An antibody Fv against an endoribonuclease L-PSP family protein

A protein surface rich in charged and polar groups is already well served by water. A binder must repay each water molecule it displaces with a suitable partner, while fitting closely against whatever nonpolar surface is available. Here that problem is posed by a site made largely of helices and loops on an endoribonuclease L-PSP family protein from Acetobacteraceae.

Target sequence: MISPFIQSHTPDNNPHGGHYSHCCTAGGFVFISGQLPITKEGIKLVNVSFEEQVKQVLENINECLISANTTRNMLAQIRVYITDVDNWPIFDKIYADWIGGHKPARAVLNVPQLHYGVAIEAEAVALVAS

Starting Fv: VH: DVQLQESGPSLVKPSQTLSLTCSVTGDSVSSKGWSWIRKFPGNRLEYMGYVHHTGETRYNPSLKSRISITRDTSKNQYYLDLNSVTTEDTATYYCANRTLDYWGQGTLVTVSA VL: DIVLTQSPATLSVTPGNSVSLSCRASQSIGNNVHWYQQKSHESPRLLIKYADRLESGIPSRFSGSGSGTDFTLSINSVETEDFGMYFCQQQFSLPLTFGGGTKLEIK

Folding the sequences together gives this model.
Amino acid sequence: MISPFIQSHTPDNNPHGGHYSHCCTAGGFVFISGQLPITKEGIKLVNVSFEEQVKQVLENINECLISANTTRNMLAQIRVYITDVDNWPIFDKIYADWIGGHKPARAVLNVPQLHYGVAIEAEAVALVAS
Amino acid sequence: DVQLQESGPSLVKPSQTLSLTCSVTGDSVSSKGWSWIRKFPGNRLEYMGYVHHTGETRYNPSLKSRISITRDTSKNQYYLDLNSVTTEDTATYYCANRTLDYWGQGTLVTVSA
Amino acid sequence: DIVLTQSPATLSVTPGNSVSLSCRASQSIGNNVHWYQQKSHESPRLLIKYADRLESGIPSRFSGSGSGTDFTLSINSVETEDFGMYFCQQQFSLPLTFGGGTKLEIK
């Protein structure tokens, strides 16, 4: 049965406030807000390598999946925003290792800037687990 | 700091229901998700199930017809009920948080006639 | 279910030497493996998340590596306090599963 309500979730490792939920479940889907490379301690990873920023963003997506009672293999779509298109192959390699044998829909887009001057942000959609 | 403490009987007869309580301090049972795990003789660990912060539950399919996890927000506790136990259910039972980084101390439950 | 196979089952080591513990997954799970230590009469303790992220408060002699199906926990210069059981655990798909464990014991 698909709930007519929107259920908000907050990952244990990212309790930040704002005018949005970290992720929501609605209609059998989990919608994950754009994740920035921010650690559970609130540290914005602006002065670290692109690789470290990618790993933190993907980890934050995984923590959102957990908070919404689902898993990485239930991802349906991921949209990734990077500020330097030359980093596309670096992202792709780290992502391939992270996603394993699962193949969700994906877009990787170049954008002029991201909040706090970070190099990467990502949002995602998953299915609820049964 | 979050602390978890298991309580309940140490001996249960076959065919009965094993019932355990986890008391949570340092956080609200309704604001987070909570798990039950067990460790069999011979050191095999089994993830049993989880209650989500919304109250929805998820169970290991191997236990689905026998397991129930519930909570009582007024007592800040959550519970494990395992029906129709056999000697194969003898194990140390642990409560833990959703991410499995905080564990209770464990309670040995022996199932025997 | 995803099966995690740990090897060796038992590893005897003299303190001061380094060791590596293996965890092999039955299918690719990306980096979604965690490592736990459990000493006698204690609860499991999280050492490493996501294959290689060392948890706060865990000594730097512990490290993790691997992705896909093959994962390794390494302990550089084993200390007497490190003896006990080590488990890997996957969170890639449900049900969550643990490896069978490796016992690290004094030689």
């Amino acid at each position: 049965m698909i709930s007519p309500f929107i259920q908000s979730h907050t990952p244990d490792n990212n309790p930040h406030g704002g005018h949005y939920s970290h992720c929501c479940t609605a209609g059998g889907f989990v919608f994950i807000s754009g994740q920035l490379p921010i650690t559970k301690e609130g540290i914005k990873l602006v002065n670290v390598s692109f690789e470290e920023q990618v790993k933190q963003v993907l980890e934050n997506i995984n923590e959102c999946l957990i908070s919404a009672n689902t898993t990485r293999n239930m991802l349906a779509q991921i949209r990734v925003y990077i500020t330097d298109v030359d980093n596309w192959p670096i992202f792709d390699k780290i992502y391939a290792d992270w996603i394993g044998g699962h193949k969700p829909a994906r877009a990787v887009l170049n954008v002029p800037q991201l909040h706090y001057g970070v190099a990467i942000e990502a949002e995602a959609v998953a299915l609820v687990a049964s | 700091d979050v602390q978890l403490q298991e309580s309940g009987p140490s001996l249960v007869k076959p065919s009965q229901t094993l019932s355990l309580t986890c008391s949570v301090t340092g956080d609200s049972v309704s604001s987070k998700g909570w798990s039950w795990i067990r460790k069999f003789p011979g050191n095999r660990l089994e993830y049993m199930g989880y209650v989500h912060h919304t109250g929805e539950t998820r169970y290991n399919p191997s236990l689905k017809s026998r397991i129930s996890i519930t909570r009582d927000t007024s007592k800040n506790q959550y519970y494990l009920d395992l029906n129709s136990v056999t000697t194969e259910d003898t194990a140390t039972y642990y409560c833990a948080n959703r991410t499995l980084d905080y564990w209770g101390q464990g309670t040995l439950v022996t199932v025997s006639a | 279910d995803i099966v995690l196979t740990q090897s060796p089952a038992t590893l005897s080591v003299t303190p001061g030497n380094s060791v590596s513990l293996s965890c092999r997954a039955s299918q690719s799970i990306g980096n979604n493996v965690h490592w736990y230590q459990q000493k006698s009469h204690e609860s499991p303790r999280l050492l490493i998340k996501y294959a290689d992220r060392l948890e706060s408060g865990i000594p730097s002699r512990f490290s993790g590596s691997g992705s896909g199906t093959d994962f390794t926990l390494s302990i550089n210069s084993v200390e007497t306090e490190d003896f006990g059981m080590y488990f890997c655990q996957q969170q890639f798909s449900l049900p969550l599963t643990f490896g069978g464990g490796t016992k690290l014991e004094i030689k």

Residues are numbered sequentially along each chain, not by an antibody convention. All structures and effects on binding are a prediction model's informed estimates, and none has been measured. Each variant is built from, and compared with, the best design so far, called the incumbent.

Isoleucine in place of heavy-chain Thr99, with valine in place of light-chain Ile29, scores far below the starting design. The original residues, in CDR-H3 and CDR-L1, only graze target Glu63 and Arg72 respectively. The variant has no reliable pose, and such faint contacts do not explain so large a loss.

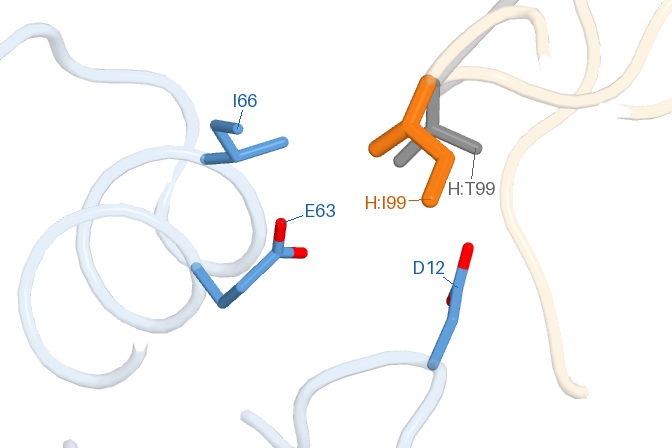
Isoleucine in place of heavy-chain Thr99 near target Asp12, Glu63 and Ile66, with the old side chain gray, the new orange and target residues blue. Each close-up shows one of several predicted models, with close polar atoms joined by dashes; only those that persist from model to model count as bonds in the text.

With leucine in place of light-chain Gly30 and methionine in place of light-chain Phe92, the modelled interface deteriorates sharply. Gly30 in CDR-L1 lies just within reach of target Asp97, Trp98 and Gly100, while Phe92 in CDR-L3 rests against target Arg72 and Asn73. Leucine may crowd the former spot, or methionine may fit less well than a flat ring, but no dependable pose emerges to decide the matter.

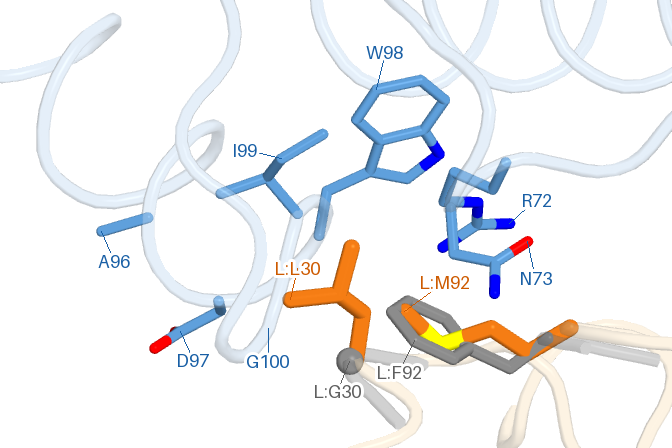
Light-chain Leu30 and Met92, overlaid on the earlier pose, near target Arg72, Asn73, Asp97, Trp98 and Gly100.

Arginine in place of heavy-chain Lys32, with glutamate in place of heavy-chain Arg98, comes out behind in the prediction. Lys32 in CDR-H1 lies against target Asp12, and Arg98 in CDR-H3 forms a salt bridge with that aspartate while touching target Ile66 and Ser67. The new pose is uncertain, but replacing an ion pair with two like charges is a plausible cause.

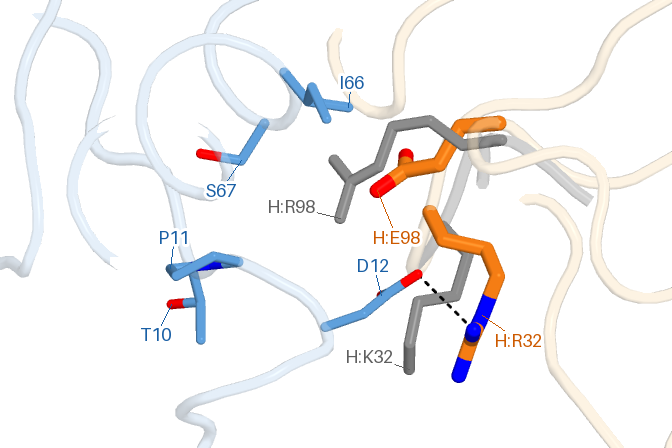
Heavy-chain Arg32 and Glu98 near target Asp12, Ile66 and Ser67.

A variant with arginine in place of heavy-chain Ser31 and threonine in place of light-chain Arg53 is expected to be a much weaker binder. Ser31 in CDR-H1 has no steady contact, whereas Arg53 in CDR-L2 forms a salt bridge with target Glu59. Short, neutral threonine cannot make that bridge, though with two swaps and no settled pose the blame remains uncertain.

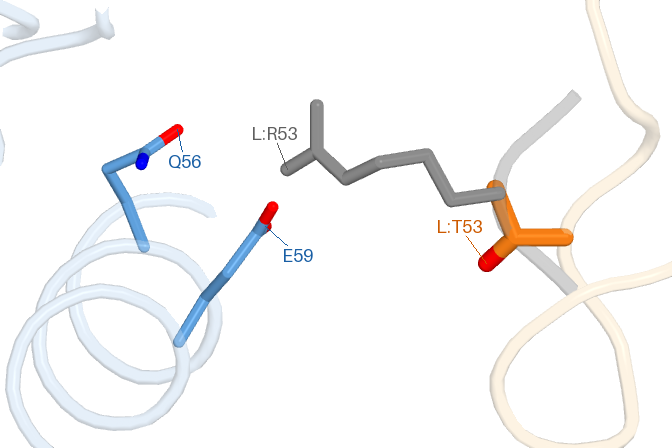
Threonine in place of light-chain Arg53 near target Gln56 and Glu59.

Lysine in place of heavy-chain Glu56, with asparagine in place of heavy-chain Arg58, scores above the incumbent. Both lie in CDR-H2. Glu56 brushed target Asn69, and Arg58 leaned on that residue and hydrogen bonded to its backbone. Their replacements merely skim target Gln7 and the target's C-terminal Ala129 and Ser130, respectively. The contacts do not account for the gain, but both swaps are carried forward.

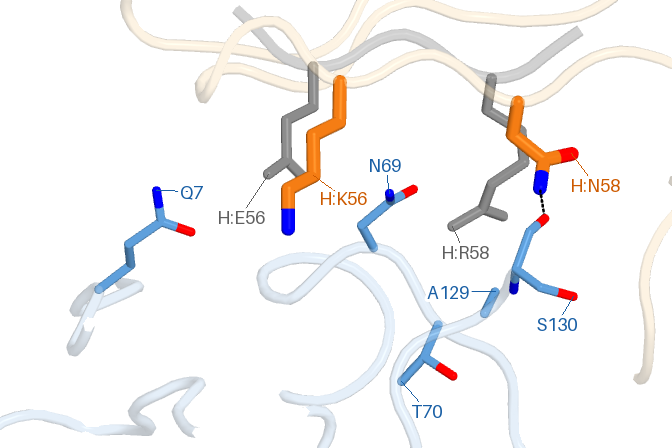
Heavy-chain Lys56 and Asn58 near target Gln7, Asn69, Ala129 and Ser130.

Threonine in place of heavy-chain Arg98, with leucine in place of light-chain Tyr50, is predicted to be very harmful. In the incumbent, Arg98 rests on target Ile66. Tyr50 in CDR-L2 lies against target Glu59 and Asn62 and hydrogen bonds to Asn62 and Glu63 of the same helix. Leucine has no hydroxyl for these bonds and threonine lacks arginine's reach, so either could explain why the model finds no convincing pose.

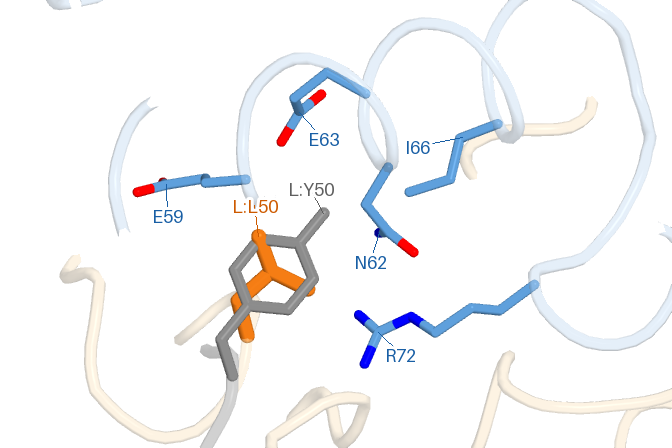
Leucine in place of light-chain Tyr50 near target Glu59, Asn62 and Glu63.

Glutamine in place of heavy-chain Lys32, with tryptophan in place of light-chain Asn32, falls far behind in the prediction. The lysine touched target Asp12, and the asparagine, in CDR-L1, touched target Arg72. A positive charge is lost beside an acid, and a bulky indole may not fit where a small amide did. No trustworthy pose separates these possibilities.

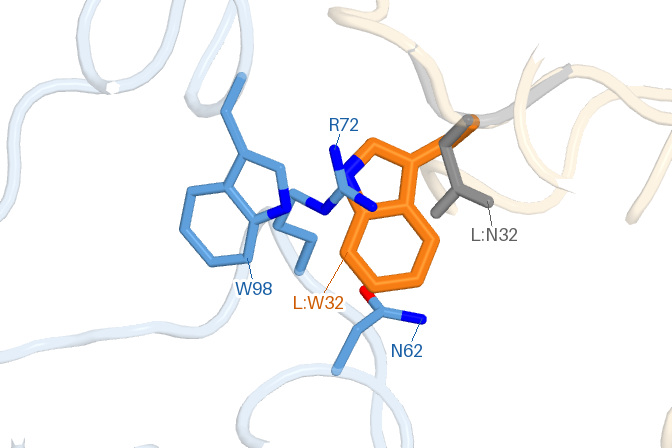
Light-chain Trp32, overlaid on the earlier pose, near target Asn62, Arg72 and Trp98.

When glutamine in place of heavy-chain Lys32 is paired with phenylalanine in place of light-chain Leu94, the variant scores below the incumbent. Glutamine loses steady contact with target Asp12, and the ring in CDR-L3 only grazes target Thr71, against which leucine sat closely. Heavy-chain His53 and light-chain Phe92 gain packing on target His9 and Gly100 respectively, apparently too little to compensate.

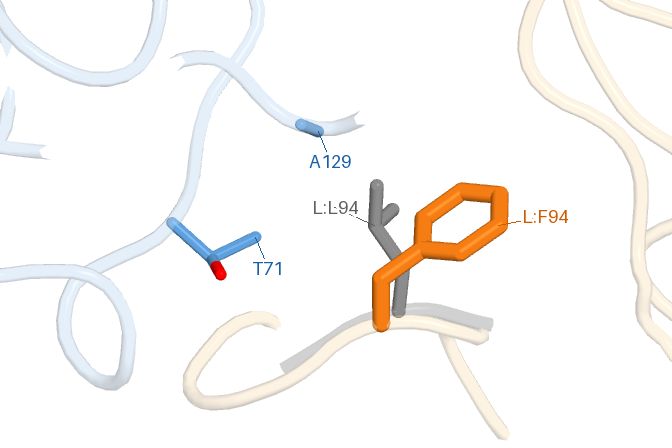
Phenylalanine in place of light-chain Leu94 near target Thr71 and Ala129.

The modelled interface deteriorates badly with serine in place of heavy-chain Thr54 and isoleucine in place of light-chain Tyr50. Thr54 in CDR-H2 touched target Gln7, and isoleucine cannot reproduce tyrosine's hydrogen bonds to target Asn62 and Glu63. The pose is again unresolved. Both aliphatic replacements suggest that the tyrosine matters, although neither is tested alone.

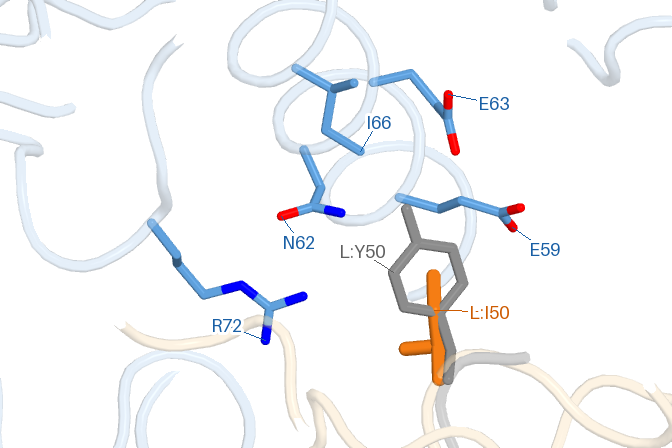
Isoleucine in place of light-chain Tyr50 near target Glu59, Asn62 and Glu63.

Tyrosine in place of heavy-chain His53, with valine in place of heavy-chain Asn58, scores far below the incumbent. His53 in CDR-H2 hydrogen bonds to His9 on a target strand, while Asn58 scarcely reaches the target. The longer phenol may be unable to keep the imidazole's bonding geometry, but there is no reliable pose to confirm this.

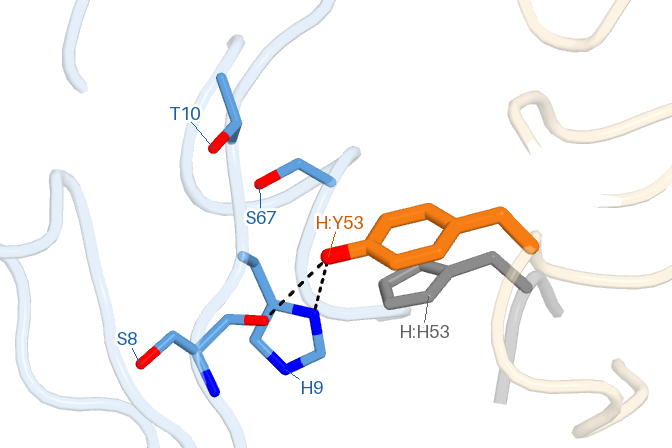
Tyrosine in place of heavy-chain His53 near target His9 and Ser67.

Leucine in place of light-chain Ser93, with phenylalanine in place of light-chain Leu94, is expected to give a far weaker binder. The original CDR-L3 residues sit against target Asn73 and Thr71 respectively. Enlarging both may overfill the space, which would fit the model's failure to place the variant with confidence.

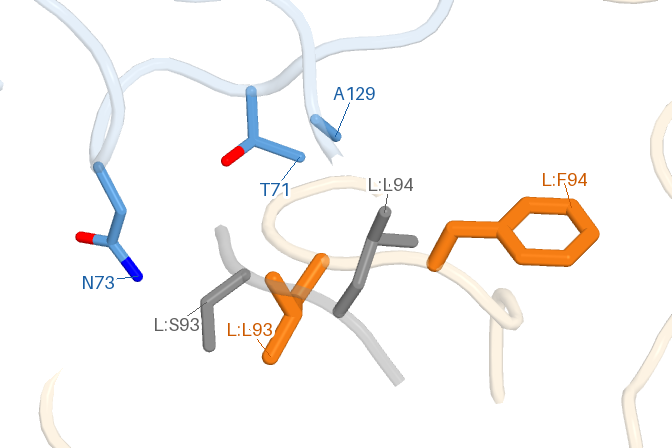
Light-chain Leu93 and Phe94 near target Thr71 and Asn73.

Aspartate in place of light-chain Asn32 is predicted to be helpful. It keeps the contact with target Arg72 and adds a salt bridge, probably because it supplies a complementary charge with almost no change in shape. Nearby, light-chain Ser28 gains a hydrogen bond to the backbone of target Gly101, and light-chain Asn31 gains a backbone-to-backbone bond with target Asp97. This swap is made alone, so the credit is its own, and it joins the incumbent.

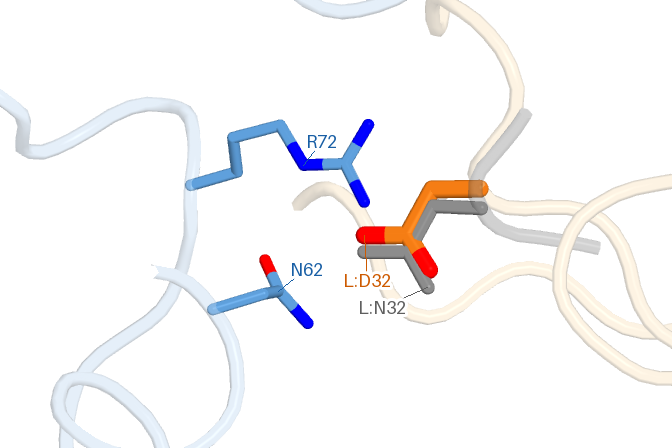
Aspartate in place of light-chain Asn32 near target Asn62 and Arg72.

With arginine in place of heavy-chain Lys32 and alanine in place of light-chain Ser93, the modelled interface improves. Arginine forms a salt bridge with target Asp12 where lysine only made contact, and alanine still rests on target Asn73. Heavy-chain Tyr50 and His52 lose packing on target Asn69 and Ala68 respectively. The bridge is the likelier source of the gain, though neither swap is isolated. It also suggests that Glu98 was the liability in the earlier variant containing heavy-chain Arg32. Both swaps are kept.

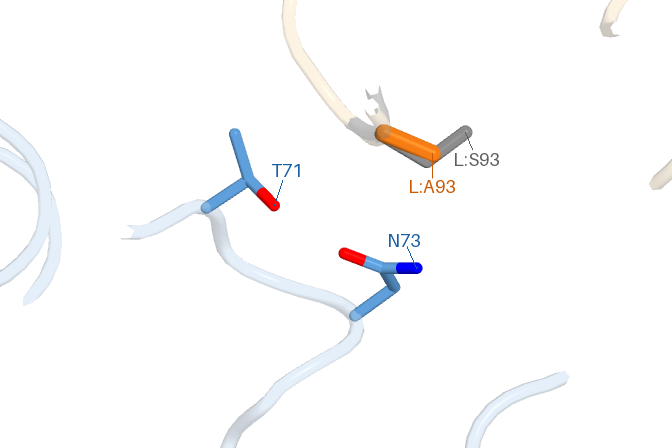
Alanine in place of light-chain Ser93 near target Thr71 and Asn73.

Lysine in place of light-chain Ser28, with methionine in place of light-chain Phe92, comes out far behind in the prediction. Lysine in CDR-L1 still touches target Gly100 but loses serine's bond to Gly101. Methionine still meets target Arg72 and Asn73, but the backbone hydrogen bonds to them disappear. Heavy-chain His52 and His53 and light-chain Asn31 also lose bonds to the target backbone. A few gains, including a salt bridge from light-chain Lys49 to target Glu63, seem unable to offset this widespread loosening.

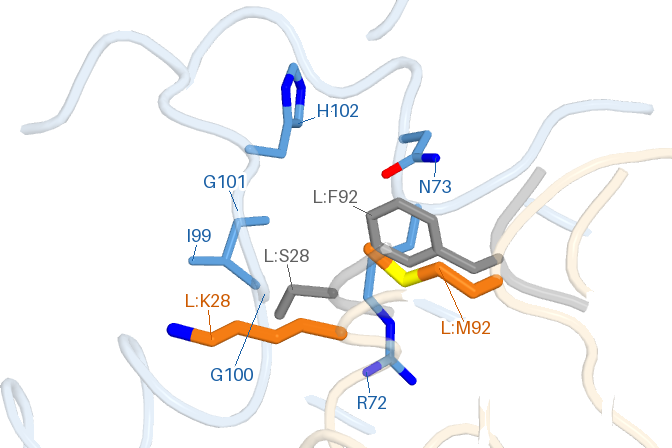
Light-chain Lys28 and Met92 near target Arg72, Asn73, Gly100 and Gly101.

The best design overall therefore carries heavy-chain Arg32, Lys56 and Asn58 with light-chain Asp32 and Ala93. It scores far above the start, and its interface is modelled with confidence.

Final Fv: VH: DVQLQESGPSLVKPSQTLSLTCSVTGDSVSSRGWSWIRKFPGNRLEYMGYVHHTGKTNYNPSLKSRISITRDTSKNQYYLDLNSVTTEDTATYYCANRTLDYWGQGTLVTVSA VL: DIVLTQSPATLSVTPGNSVSLSCRASQSIGNDVHWYQQKSHESPRLLIKYADRLESGIPSRFSGSGSGTDFTLSINSVETEDFGMYFCQQQFALPLTFGGGTKLEIK

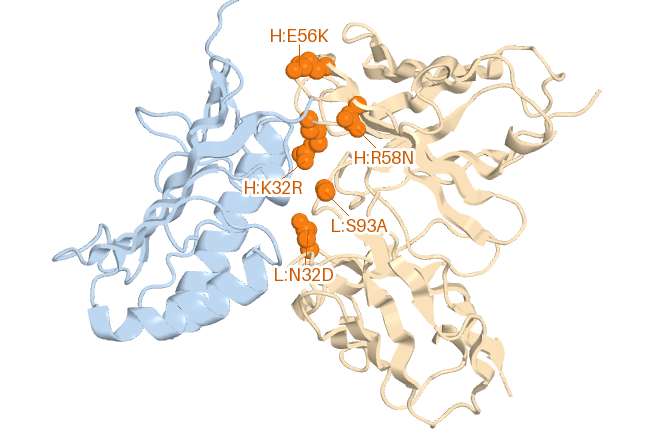
The final complex, with the target pale blue, the binder pale orange and side chains that differ from the start as orange spheres.

For this target, the predictions favor matched charges: light-chain Asp32 for target Arg72, heavy-chain Arg32 for target Asp12, and light-chain Arg53 for target Glu59. They favor hydrogen-bonding rings, with light-chain Tyr50 against target Asn62 and Glu63, and heavy-chain His52 and His53 serving target Ser67, Asn69 and His9. Heavy-chain Arg98 and Thr99 cover target Ile66. Along target Thr71 to Asn73, the preferred light-chain pattern is aromatic Phe92, small Ala93 and aliphatic Leu94, while light-chain Ser28 bonds to the backbone of target Gly101.

The predictions disfavor an acid near target Asp12, aliphatic replacements for light-chain Tyr50, methionine at light-chain 92, and added bulk at light-chain 28, 30, 32, 93 and 94. These cautions all come from paired swaps, so they are less secure than the computed benefit of aspartate at light-chain 32.